Designing a minibinder against 2-iminobutanoate/2-iminopropanoate deaminase

How does a small protein hold on to a surface that mixes greasy side chains, polar side chains and exposed backbone? Covering hydrophobic groups is favorable, but each polar group taken out of water needs a replacement partner, and everything must fit at once. That is the problem posed by this site on an animal 2-iminobutanoate/2-iminopropanoate deaminase. All structures and outcomes here are a model's predictions, not laboratory results.

Target sequence: MSSLIRRVISTAKAPGAIGPYSQAVLVDRTIYISGQIGMDPSSGQLVSGGVAEEAKQALKNMGEILKAAGCDFTNVVKTTVLLADINDFNTVNEIYKQYFKSNFPARAAYQVAALPKGSRIEIEAVAIQGPLTTASL

Starting binder, 81 residues: GDPLYDRVKATFRFAGLTVRLSLRRARNFFRVTQRDRREARRALAADPGNEHARSSVRFYTALLAELRAFIAQLERQKLLQ

The site has a helical part, spanning target I86 to Q98, and a strand, target R107 to Q111. The binder lays its second strand alongside the target's strand, while its helices 2 and 3 face the helical part. Each variant is compared with the baseline, the best design up to that point.

Variant 1. Predicted effect on affinity, D36S: beneficial. The aspartate in binder helix 2 hydrogen-bonds to target N90. Serine keeps that bond and also nestles against the asparagine. A plausible reading is that a small, neutral hydroxyl allows a closer fit and is cheaper to take out of water than a carboxylate. D36S joins the baseline.

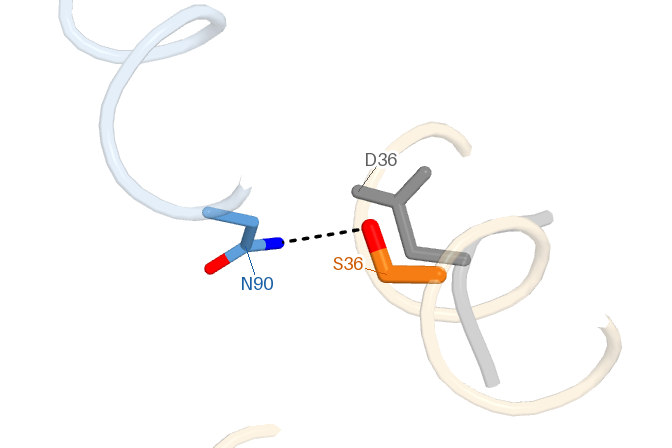
D36S beside target N90, with the old side chain in gray, the new one in orange and the target in blue. Each close-up shows one of several predicted models, with close polar atoms joined by dashes; only those that persist from model to model count as bonds in the text.

Variant 2. For E66A, the model expects binding to rise. Neither glutamate nor alanine at this position in binder helix 3 makes steady contact with the target, and the hydrogen bond from binder N28 to target N87 disappears. The contacts do not explain the gain, though alanine's preference for helices may help indirectly. E66A is carried forward.

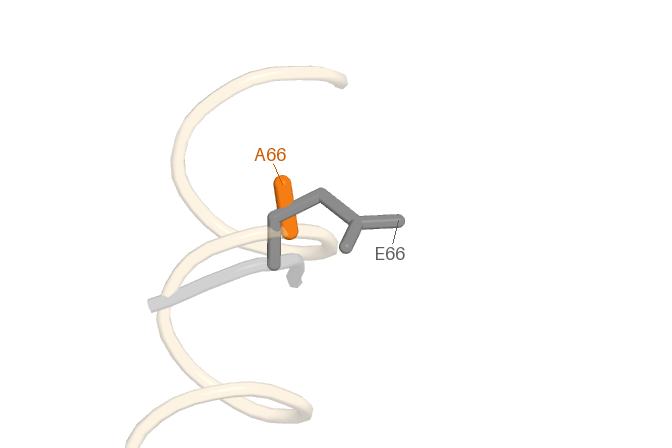
Close-up of E66A, with no target residue near enough to draw.

Variant 3. The thing to know about L63K is that it is predicted to weaken the interaction greatly. The leucine in binder helix 3 only grazes target N90, yet with lysine the model cannot place the binder with confidence. Perhaps a charge here disrupts hydrophobic packing that supports the binding face. Leucine stays.

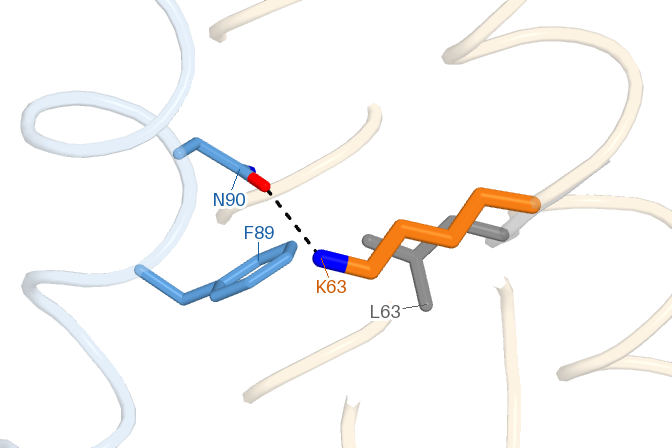
L63K with target F89 and N90.

Variant 4. Expected effect on affinity, Y60Q: essentially none. The tyrosine in binder helix 3 rests against target N90 and E94, hydrogen-bonding to the backbone of the first and to the second. Glutamine only brushes them, and binder S36 loses its bond to target N90. The lost bonds may be worth little more than the bonds to water that replace them. The baseline is unchanged.

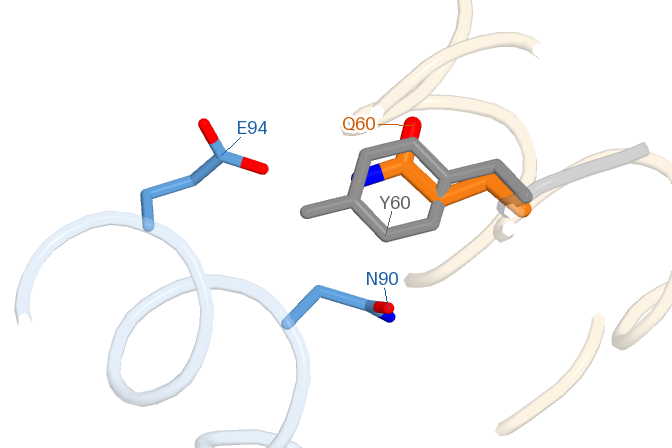
Y60Q with target N90 and E94.

Variant 5. For L79V, the model expects binding to hold. This position lies near the end of binder helix 3, where neither side chain engages the target steadily. The bond from binder N28 to target N87 returns without evident benefit. The mutation is not kept.

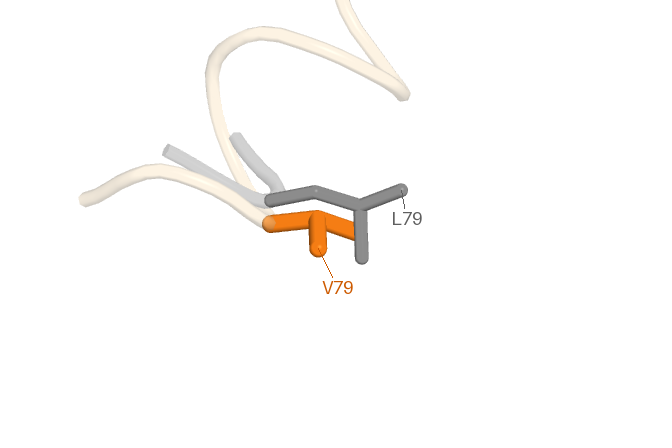
Close-up of L79V, with no target residue within drawing range.

Variant 6. S36N is predicted to weaken the interaction sharply. Asparagine still hydrogen-bonds to target N90 but lacks serine's close packing. Binder H52 and S55 lose hydrogen bonds to target K97, and binder Y60 loses its bond to the backbone of target N90. Since serine also outperforms aspartate, size is the likely issue: a larger group may nudge helix 3 out of position. Serine stays.

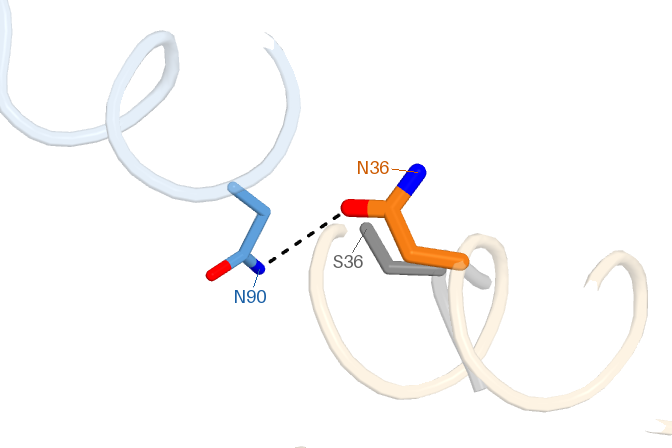
S36N beside target N90.

Variant 7. Predicted effect on affinity, V19I: strongly detrimental. Valine in binder strand 2 lies against target I86 and Q111, and so does isoleucine. The contacts therefore do not account for the drop. One possibility is that the space beside the paired strands cannot take even one more carbon. The baseline keeps valine.

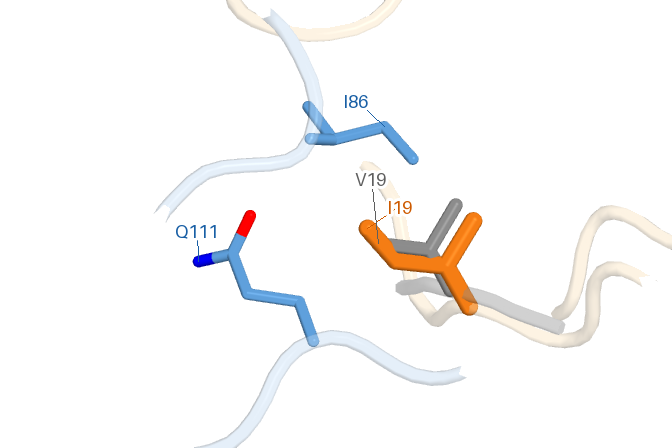
V19I with target I86 and Q111.

Variant 8. For S55A, the model expects binding to fall. The serine in binder helix 3 hydrogen-bonds to target K97, which alanine, lacking the hydroxyl, scarcely reaches. The backbone bond from binder H52 to that lysine goes too, and regaining the bond between binder N28 and target N87 does not compensate. The lysine appears to need its oxygen partners, and S55 is retained.

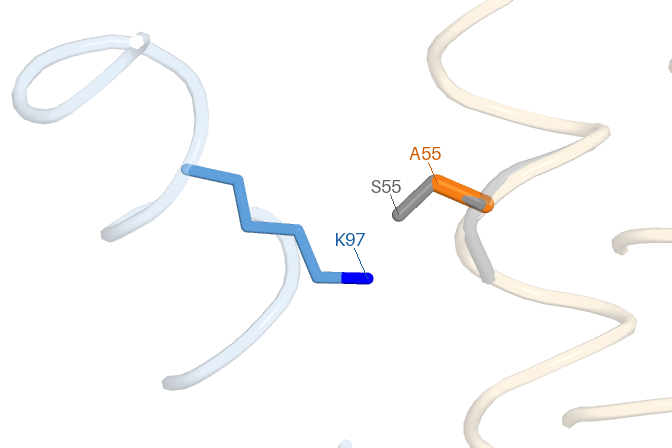
S55A beside target K97.

Variant 9. The thing to know about L21F is that it greatly weakens the modelled interaction. Leucine in binder strand 2 just skims target I86, whereas phenylalanine presses against it. Binder F29 gains contact with target N87, but binder T18 loses contact with target Y110. The ring may win its extra contact by displacing the neighboring strand residues. L21F is dropped.

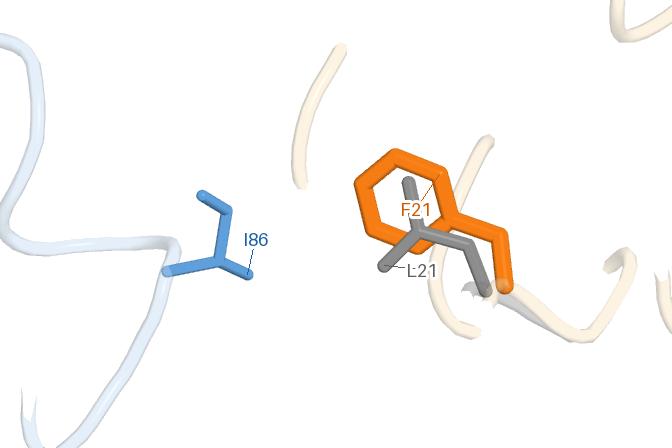
L21F beside target I86.

Variant 10. Expected effect on affinity, R25I: strongly detrimental. The arginine in binder helix 2 hydrogen-bonds to target Q111. With isoleucine, no reliable binding arrangement emerges, so there are no new contacts to compare. A hydrophobic, beta-branched side chain may suit neither the helix nor this partly polar edge of the site. The baseline stands.

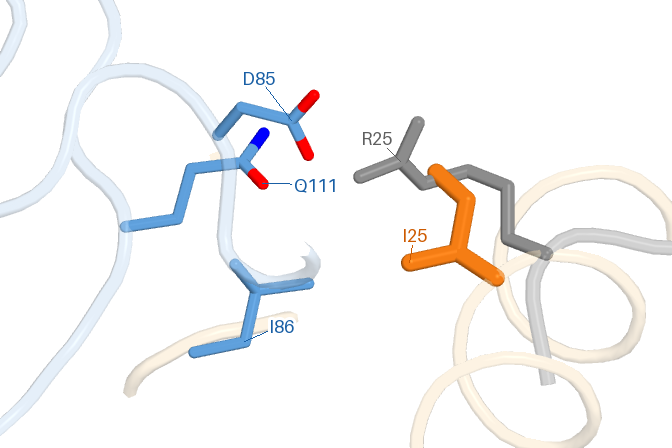
R25I with target D85, I86 and Q111.

Variant 11. For Y60M, the model expects binding to stay about level. Methionine keeps contact with target N90 but gives up tyrosine's hydrogen bonds and its contact with target E94. Binder S36 again loses its bond to target N90. Together with variant 4, this suggests that neither the ring nor its hydroxyl is essential. Methionine is not adopted.

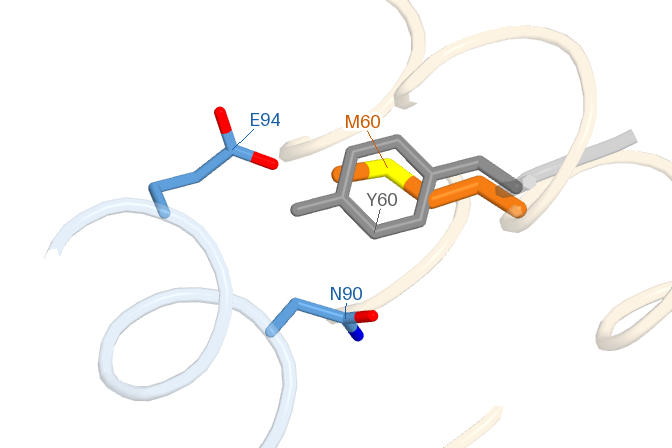
Y60M with target N90 and E94.

Variant 12. F59K is predicted to weaken the interaction severely. Phenylalanine in binder helix 3 sits against target F89, ring to ring. Lysine forfeits that contact and brings a positive charge close to target K97. Binder H52 loses its hold on K97, and binder S36 its bond to target N90. Lost hydrophobic contact and charge repulsion probably both contribute. Phenylalanine stays.

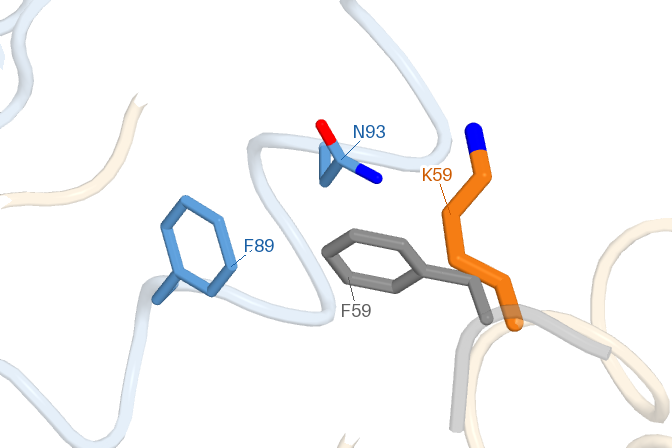
F59K with target F89 and N93.

Variant 13. Predicted effect on affinity, R25Q: beneficial. Glutamine gives up arginine's hydrogen bond to target Q111 and makes no steady contact of its own, so the contacts do not explain the improvement. Losing that bond cannot by itself explain variant 10, either. The position seems to prefer a neutral, polar side chain that is comfortable in a helix. R25Q enters the baseline.

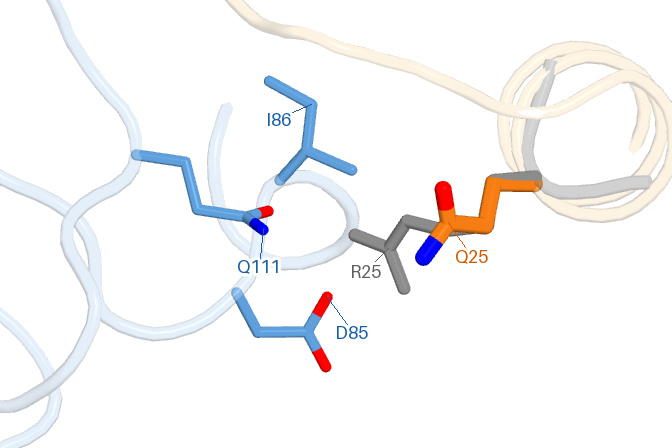
R25Q with target D85, I86 and Q111.

Variant 14. For G16S, the model expects binding to fall. This glycine, in the loop before binder strand 2, makes a backbone hydrogen bond with target A109. Serine preserves it and adds packing and a hydrogen bond with target R107. However, binder T18 loses contact with target Y110, and binder H52 loses its backbone bond to target K97. Glycine may permit a backbone shape or close approach that a side chain hinders, and it is retained.

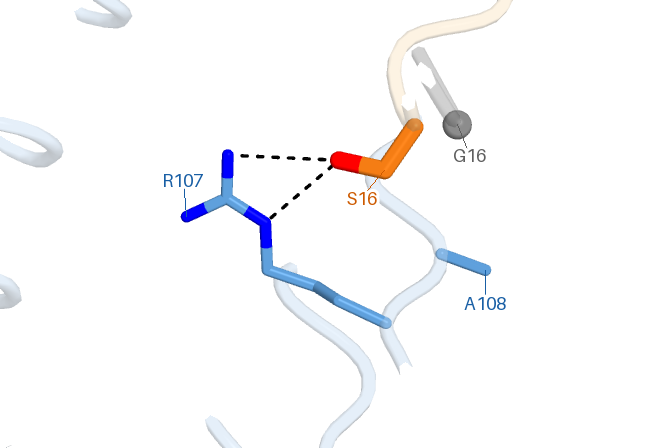
G16S with target R107 and A108.

Variant 15. The thing to know about Y60Q, now on the baseline containing R25Q, is that it strengthens the predicted interaction. As in variant 4, tyrosine's bonds and packing give way to light contact with target N90 and E94, and binder S36 loses its bond to target N90. The contacts do not explain why the outcome differs. It may reflect the new background or variability in the prediction. Y60Q is carried forward.

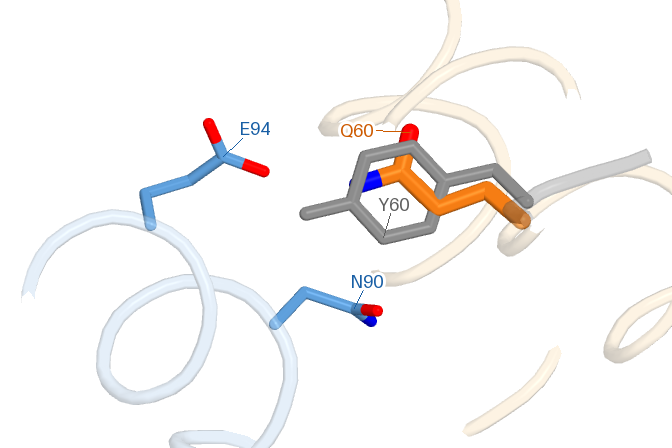
Y60Q in the R25Q background, with target N90 and E94.

Variant 16. Expected effect on affinity, L79V on the updated baseline: essentially none. Once again, neither residue has a steady partner on the target, consistent with a position outside the interface. Leucine remains.

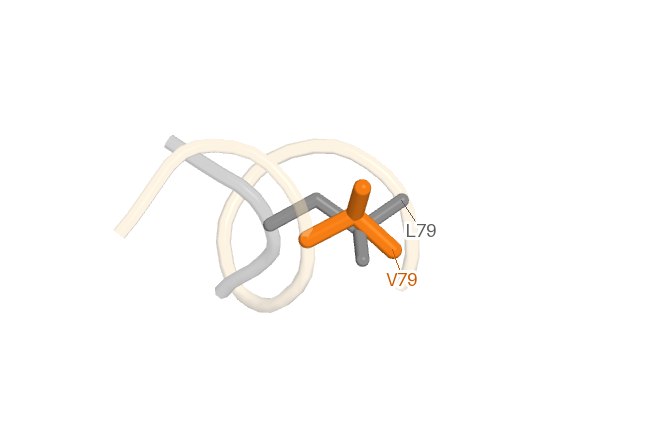
Another close-up of L79V, with no target residue near enough to draw.

Variant 17. For L63W, the model expects binding to fall. In this baseline the leucine lies against target F89. Tryptophan does too, while binder T33 gains packing with target N90 and binder Q60 a hydrogen bond to target E94. But binder F59 loses contact with target F89, suggesting that the bulky indole crowds out a useful neighbor. As with lysine, leucine is preferred and stays.

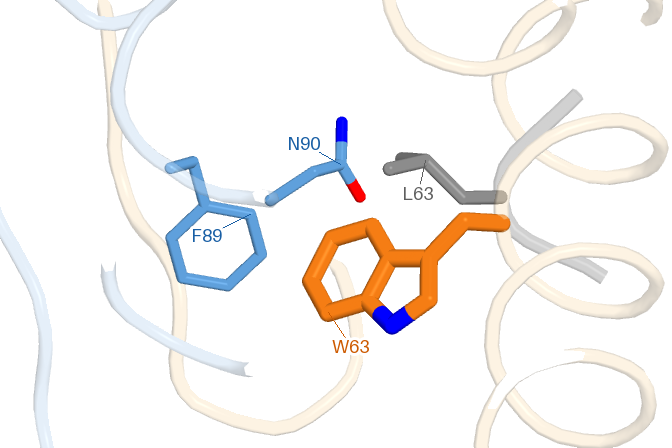
L63W with target F89 and N90.

Variant 18. F29Y is predicted to weaken the interaction greatly. Phenylalanine in binder helix 2 contacts target I86 and F89. Tyrosine keeps I86 but trades F89 for target N87, and binder L63 also loses F89. The added hydroxyl probably fits poorly in this hydrophobic cluster and shifts the ring. The mutation is rejected.

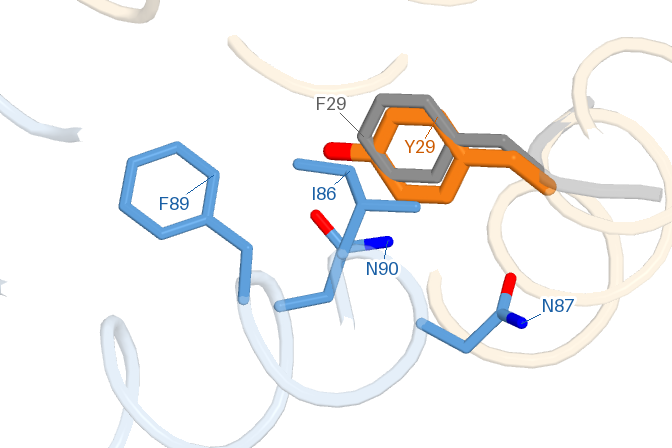
F29Y with target I86, N87, F89 and N90.

The best design overall is variant 15, carrying R25Q+D36S+Y60Q+E66A. Its predicted binding is far better than that of the starting design, and the model is confident of its interface.

Final binder: GDPLYDRVKATFRFAGLTVRLSLRQARNFFRVTQRSRREARRALAADPGNEHARSSVRFQTALLAALRAFIAQLERQKLLQ

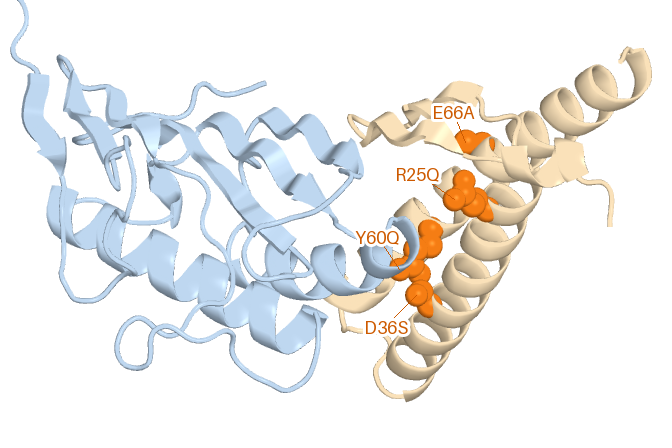
The whole final complex, with the target in pale blue, the binder in pale orange and the side chains that differ from the start as orange spheres.

What does this target want from a binder? The predictions favor a closely fitted hydrophobic cluster over target I86 and F89, supplied by binder L17, V19, F29, F59 and L63. Beside it, binder G16 and T18 pair through their backbones with target A109, with glycine preferred to serine at 16.

Around that core, the predictions favor compact polar groups: binder T33 and S36 against target N90, and binder H52, S55 and S56 to meet target E94 and K97. Neutral glutamine suits binder positions 25 and 60, and alanine suits 66, although none makes a firm contact in the final model.

The changes to avoid, on these predictions, are extra bulk at binder positions 19, 21, 36 and 63, lysine at 59 or 63, isoleucine at 25, adding a hydroxyl at 29 and removing the one at 55. A new contact is of little use if making it disturbs the fit elsewhere.